# Design review: a nanobody against toxin RelE4

The target is toxin RelE4 from Burkholderiales.

Target sequence: MKLLWTRRALADLARIAEHIAADNPAAAADFVADVRAKVMHLQRFPLLGRIGSVQDTRELVVHRNYLITYRLRADEVQLLQVWHVAQRR

Starting nanobody, numbered sequentially along the chain: QLQLQESGPGLVKPSETLSLTCTVSGGSIDWRKYFWSWIRQPPGKGLEWIGHIFGKVVTFYNPSLENRVTISVDTSKNQFSLKLSSVTAADTAVYYCARSTLESSDPLDFDYRGQGTLVTVSS

A model of the two together, with the target as the first chain:
């Protein structure tokens, strides 16, 4: 399946990484790399994430304390948002 | 149309710092949407990824170079820069700036690339 980063998911990724980078630049790079590596598995294993709290969505742990919400549409894995487990979605 | 153009000195002495700037025109840099990259091609060799930047401050470097490389941005000038310290003759190459998307796992998979600038390291 094809992987699609929505504008919201890209903004989430950038915002979180920039926040981490303020204190620890290497950790920010690791975060971005880990998230990218994890979501690429969804191209071959689209059901890898658990069923999400929002209808027709799934959630994948992409880094310690971080999840990505995604949905499956036609031949696409659509990445919807990246969030910290402590946040309400 | 988006265009990328490299600028900087074409000759650098051994042990000094190579410094290049990439100017992006024909559109705004979208720092949160793309990787903005530096790559090089030594004479007679293939492309080598140096590093890229995401979200203005999140940098990624080729492990073979990471102790000598700094990539930074100037958002007000729509520019990003490369500094490579302690250069030797092995750093002689054509240097390119480029843009890539987050969907690709290949650090050399670009949708836009500059024309390149030759940097020679010589005494």
């Amino acid at each position: 399946m094809k992987l699609l980063w929505t504008r919201r998911a890209l903004a989430d990724l950038a915002r979180i990484a920039e926040h981490i980078a303020a204190d620890n630049p290497a950790a920010a790079a690791d975060f971005v790399a880990d998230v990218r590596a994890k979501v690429m598995h969804l191209q071959r294993f689209p059901l890898l994430g658990r069923i999400g709290s929002v209808q027709d969505t799934r959630e994948l742990v992409v880094h310690r304390n971080y999840l990505i919400t995604y949905r499956l549409r036609a031949d696409e894995v659509q990445l919807l948002q990246v969030w910290h487990v402590a946040q309400r979605r | 149309q988006l265009q990328l153009q490299e600028s900087g000195p074409g000759l650098v002495k051994p042990s000094e710092t190579l410094s290049l700037t990439c100017t992006v025109s024909g559109g705004s840099i979208d720092w949160r949407k793309y990787f903005w990259s530096w790559i090089r091609q030594p004479p007679g060799k293939g492309l080598e990824w140096i590093g890229h930047i995401f979200g203005k401050v999140v940098t990624f470097y080729n492990p073979s170079l990471e102790n000598r490389v700094t990539i930074s941005v100037d958002t007000s000038k729509n520019q990003f820069s490369l500094k490579l310290s302690s250069v030797t003759a092995a750093d002689t190459a054509v240097y390119y700036c480029a843009r890539s998307t987050l969907e690709s796992s290949d650090p050399l998979d670009f949708d836009y690339r500059g024309q390149g600038t030759l940097v020679t390291v010589s005494s």

Every structure and binding effect described here is computed, not measured.

## L102Q

The predicted verdict on the L102Q mutant is a severely impaired binder. In the starting design, L102 in CDR3 hydrogen-bonds through its backbone to target R36; with glutamine, the binder cannot be placed reliably. Glutamine has the same backbone, so that bond alone does not explain the loss.

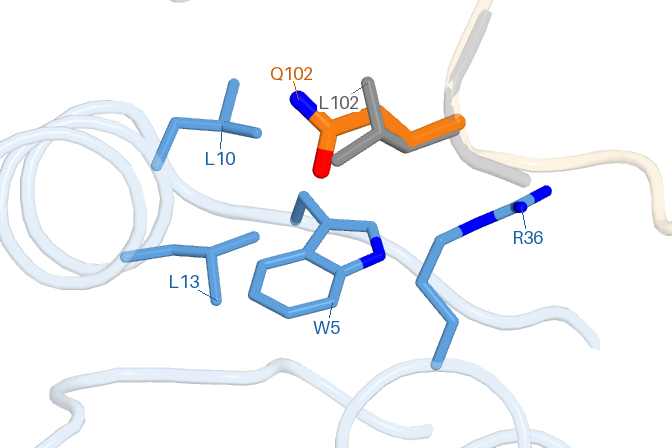
L102Q laid onto the earlier design's pose, with the old side chain gray, the new one orange and target W5, L10, L13 and R36 blue. Here and below, any dashes link polar atoms that lie close in one sampled model; the text counts only contacts that most of the models share.

## G55N

With G55N, the predicted association with the target seems to hold. In CDR2, G55 only grazes target E18, whereas asparagine rests against target A14 and hydrogen-bonds to its backbone. Binder R32 meanwhile loses its salt bridge to target E18, which may cancel the gain. The change is not kept.

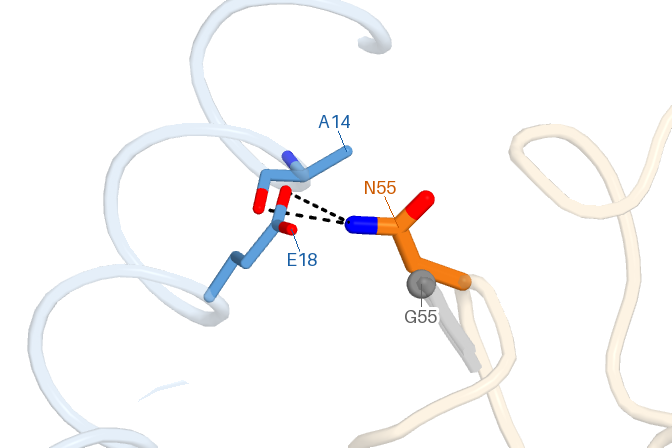
G55N beside target A14 and E18.

## V57I

The computed verdict on V57I is essentially unchanged binding. This CDR2 valine lies against target E18, and the larger isoleucine also reaches A17. The pose shifts: binder F35 trades target V32 and R36 for L10, binder F54 trades L13 for L10, and binder V58 picks up L13. The packing seems redistributed without net benefit, and valine stays.

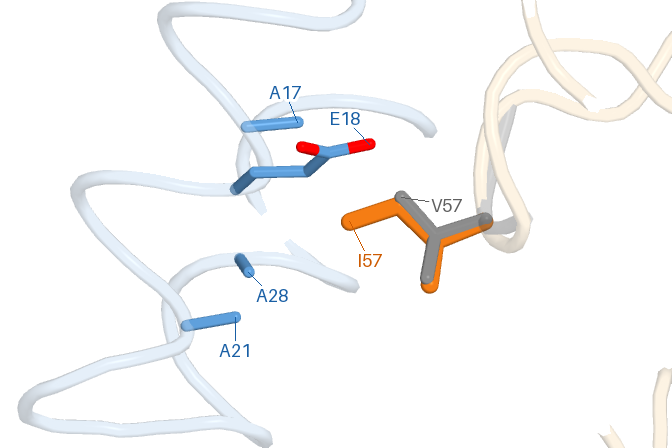
V57I, with the old binder laid onto the new pose, near target A17, E18, A21 and A28.

## E103F

E103F is predicted to make the binder less potent at binding than the best design so far, still the starting sequence. E103 in CDR3 sits against target W5. An aromatic ring might seem a natural partner for tryptophan, but the mutant has no dependable pose.

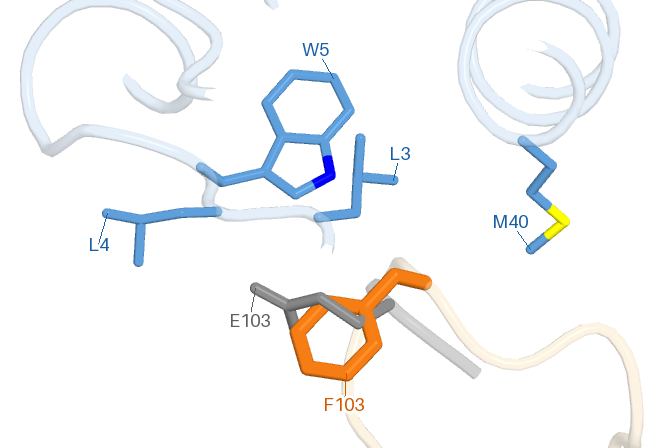
E103F with target L3, L4, W5 and M40.

## V57R

For the V57R mutant, the prediction is an impaired binder. Arginine could in principle pair with target E18, which valine contacts, yet no convincing complex emerges. Since isoleucine is tolerated, this site may prefer a compact nonpolar side chain to a long, charged one.

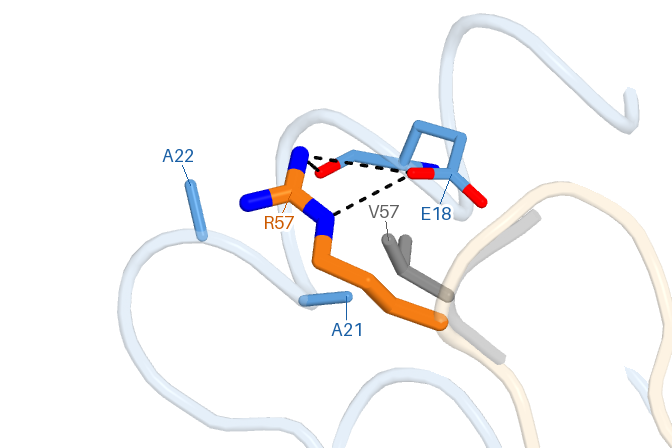
V57R near target E18, A21 and A22.

## E103Y

With E103Y, the modelled association seems to deteriorate. As with phenylalanine, glutamate's contact with target W5 gives way to an uncertain placement of the binder. Adding a hydroxyl does not rescue the ring, suggesting that bulk or the lost charge is the problem.

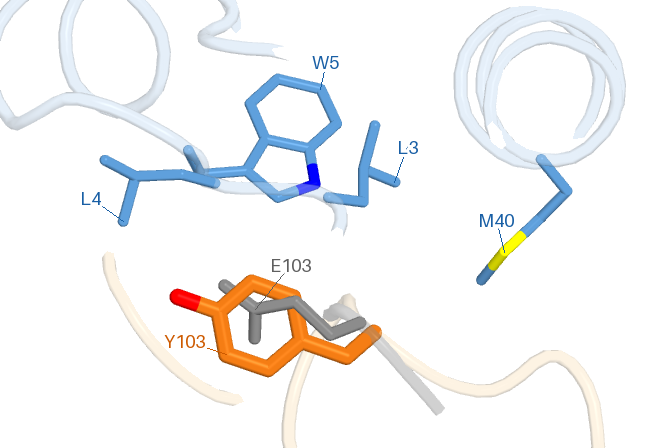
E103Y alongside target L3, L4, W5 and M40.

## L102D

The verdict on L102D is about the same predicted binding. Leucine's backbone bond to target R36 disappears, and aspartate only brushes target R7 and L10 in a shifted pose. Binder K33 gains a backbone hydrogen bond to target R7, and binder R32 meets target R15. Binder F35 moves from target V32 and R36 to L10, while binder F54 leaves target L13.

These exchanges may balance out. Leucine stays, although this mutant argues against a strict need for a hydrophobic side chain here.

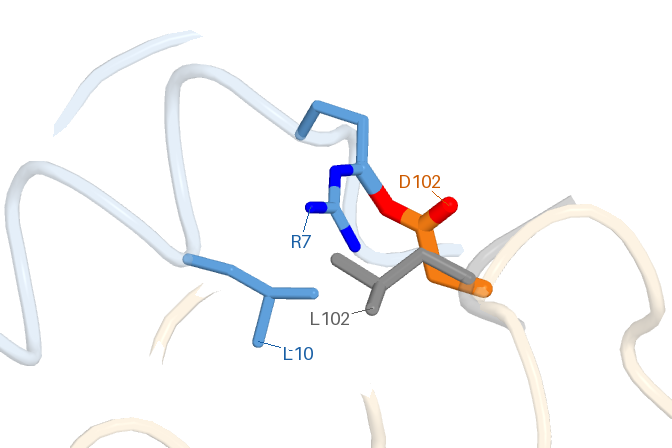
L102D, with the old binder laid onto the new pose, beside target R7 and L10.

## F54G

F54G is expected to leave the binder far less potent at binding the target. The F54 ring in CDR2 covers target L13, A14 and V32, a nonpolar patch on the helices. With glycine, no reliable pose remains, probably because that patch loses its cover and the loop becomes more flexible.

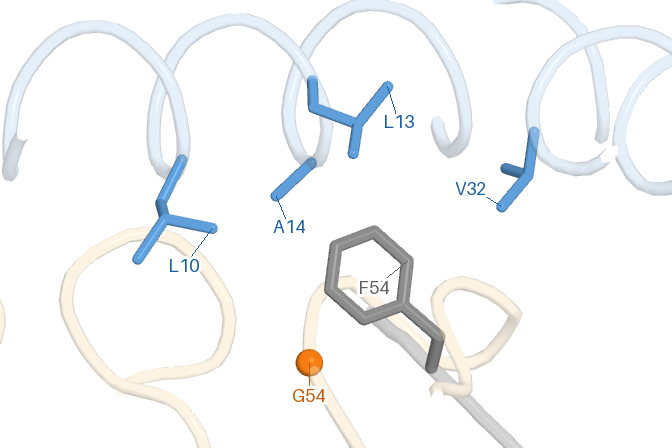
F54G among target L10, L13, A14 and V32.

## K33L

The K33L mutant is predicted to be an improved binder. Lysine in CDR1 makes only glancing contact with target L10, while leucine nestles against both L10 and A11. A nonpolar side chain plausibly suits this helical surface better than a charged one.

Binder D30 also gains a salt bridge to target R7, although binder F35 loses target V32 and binder S105 loses its packing against target M40. This mutant becomes the best design so far.

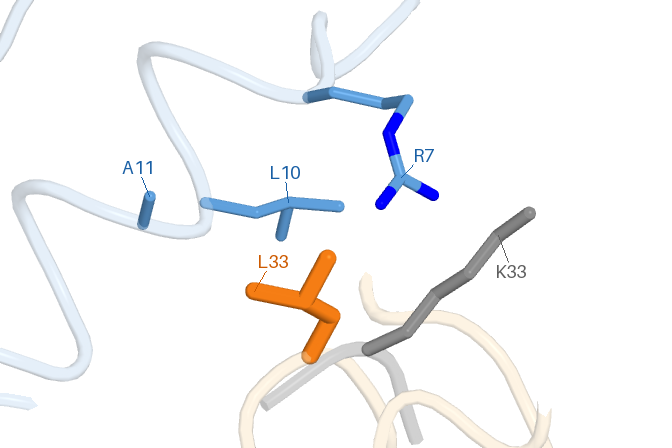
K33L with target R7, L10 and A11.

## F60R

With F60R added, the predicted association seems to improve. F60 in CDR2 rests on target A29 and V32. Arginine instead hydrogen-bonds to the backbone of target A29, forms a salt bridge with target D30 and lies along target A33. Its long stem and charged tip appear to suit a spot where small nonpolar residues adjoin an acid.

Binder F35 regains target V32. In CDR3, L102 loses its packing against target R36, and E103 loses both its packing on target W5 and a hydrogen bond to that residue's backbone. The best design so far now carries K33L and F60R.

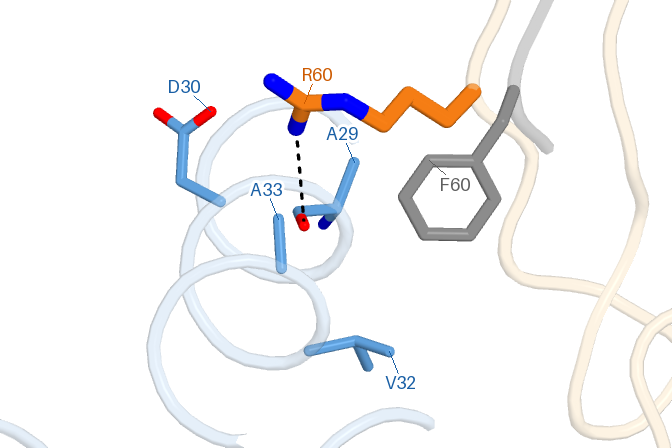
F60R with target A29, D30, V32 and A33.

## D106N

The predicted verdict on D106N is roughly unchanged binding. Neither aspartate nor asparagine at this CDR3 position keeps a lasting contact with the target, which may be why removing the charge matters little. The change is not carried forward.

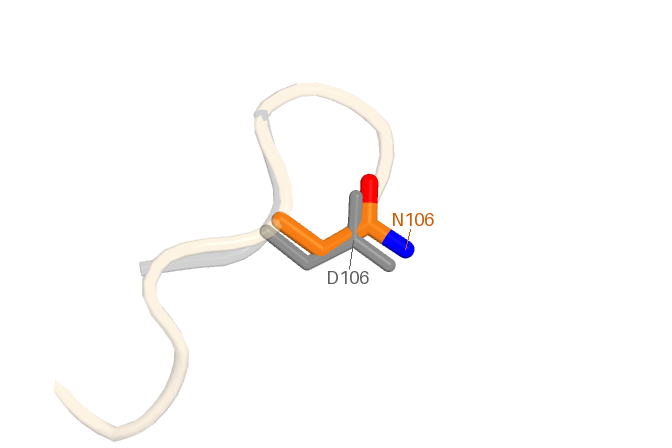
D106N, with no target residue near enough to draw.

## E103Y, revisited

Applied to the best design so far, E103Y is predicted to weaken binding. Here glutamate only skims target L3, M40 and Q43, and tyrosine settles against target L3. The closer contact does not explain the loss, but rings at this position now fare worse in both backgrounds.

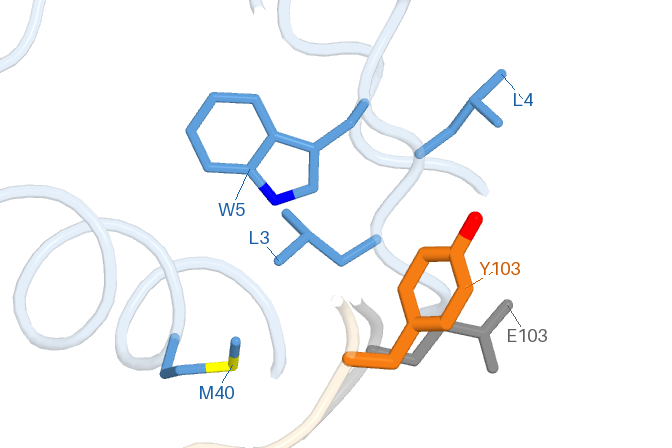
E103Y near target L3, L4, W5 and M40.

## I29D

For the I29D mutant, the computed verdict is an equivalent binder. Neither residue at this CDR1 position engages the target consistently, which may explain why so sharp a change in chemistry is tolerated. Isoleucine is retained.

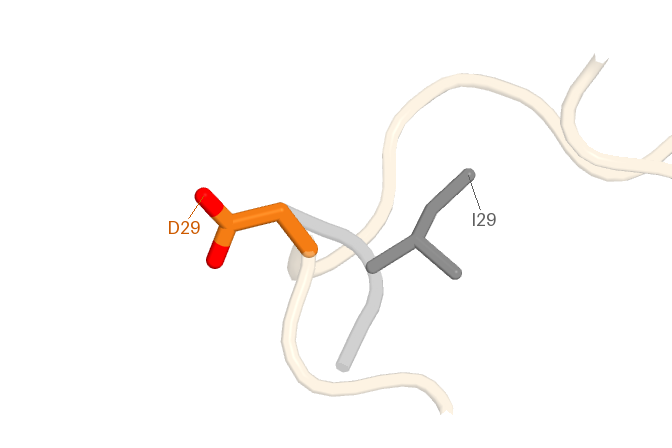
I29D, with no target residue within drawing range.

## S104G

With S104G, the modelled association seems to deteriorate sharply. Serine and glycine both hydrogen-bond through the backbone to target R36, and binder L102 even regains its packing there. The contacts do not account for the loss; glycine may make CDR3 too flexible.

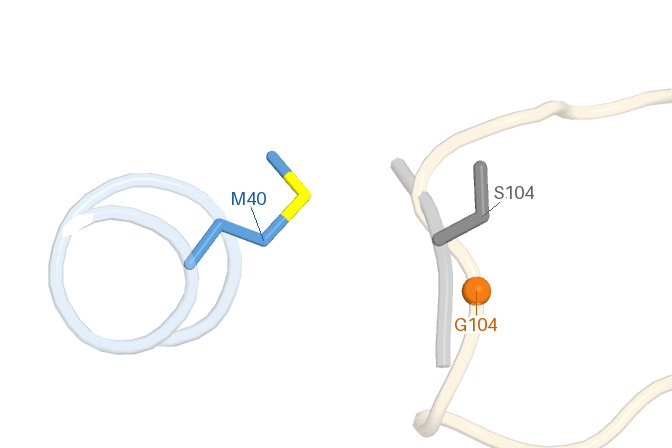
S104G beside target M40.

## T101G

The verdict on T101G is greatly reduced predicted binding. Again a CDR3 backbone bond to target R36 survives, and binder E103 recovers its contact with target W5. With no lost contact to blame, one possibility is that the branched threonine helps hold the loop in shape.

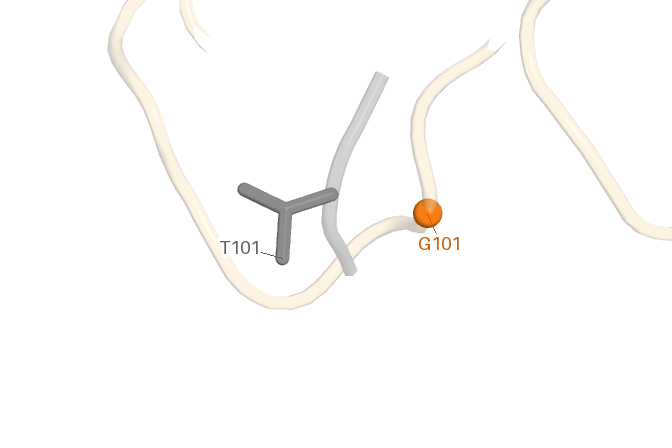
T101G, with no target residue close enough to show.

## R60L

R60L is predicted to render the binder far less potent at binding than the best design so far. Leucine gives up the hydrogen bond to target A29, the salt bridge with target D30 and the packing against target A33, keeping only a faint touch on A29. This supports the inference that arginine's reach and polar tip matter here.

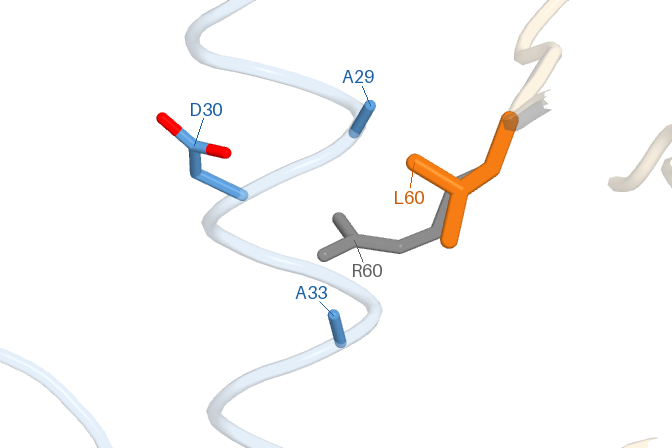
R60L with target A29, D30 and A33.

## T59R

The T59R mutant is predicted to be an impaired binder. Both side chains at this CDR2 position scarcely reach target A29, and binder V58 gains contact with target V32, so the contacts leave the decline unexplained. Arginine's benefit at position 60 does not extend to its neighbour.

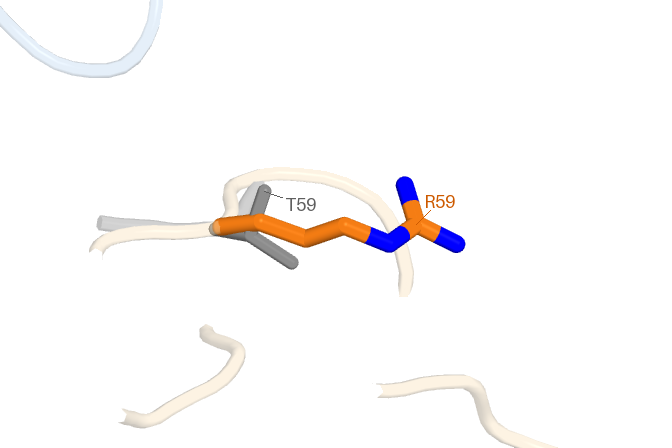
T59R, with no target residue near enough to appear.

## S105A

With S105A, the computed association seems to hold. Serine in CDR3 lightly touches target M40, and alanine is similarly peripheral to target R36 and M40. The hydroxyl appears dispensable, but the change is not adopted.

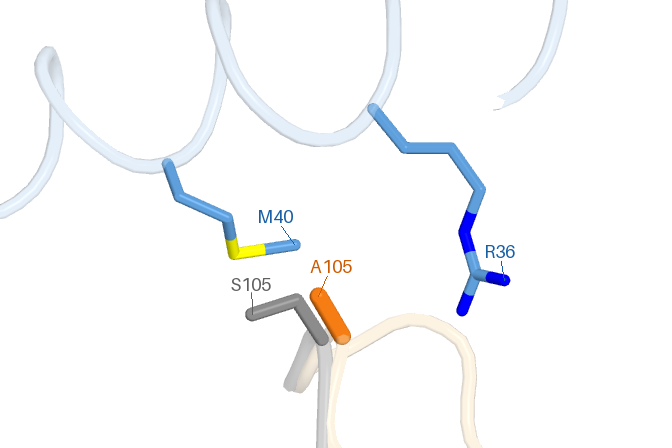
S105A near target R36 and M40.

## The final design and what RelE4 wants from a binder

The best design overall carries K33L and F60R: QLQLQESGPGLVKPSETLSLTCTVSGGSIDWRLYFWSWIRQPPGKGLEWIGHIFGKVVTRYNPSLENRVTISVDTSKNQFSLKLSSVTAADTAVYYCARSTLESSDPLDFDYRGQGTLVTVSS

It is predicted to bind far better than the starting design, with moderate confidence in the modelled interface.

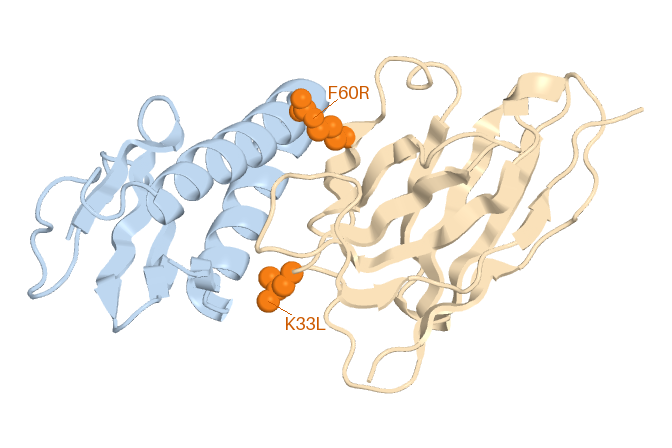
The whole final complex, with the target pale blue, the binder pale orange and the side chains that differ from the start as orange spheres.

The predictions favor nonpolar side chains across the target's helical face. Binder L33 covers target L10 and A11, and the ring of binder F54 covers target L13, A14 and V32. Binder F35 meets target V32 and R36, binder V58 fits against target A17, A28 and A29, and binder L102 lies on target W5 and L10.

Around this patch, they favor complementary charges: binder R60 with target D30, binder D30 with target R7, and binder R32 with target E18. Of these binder positions, only 60 is tested directly. In CDR3, T101 and S104 offer backbone hydrogen bonds to target R36, and their side chains appear worth keeping.

The predictions disfavor glycine at binder positions 54, 101 and 104, phenylalanine or tyrosine at 103, glutamine at 102, leucine at 60, and arginine at 57 or 59.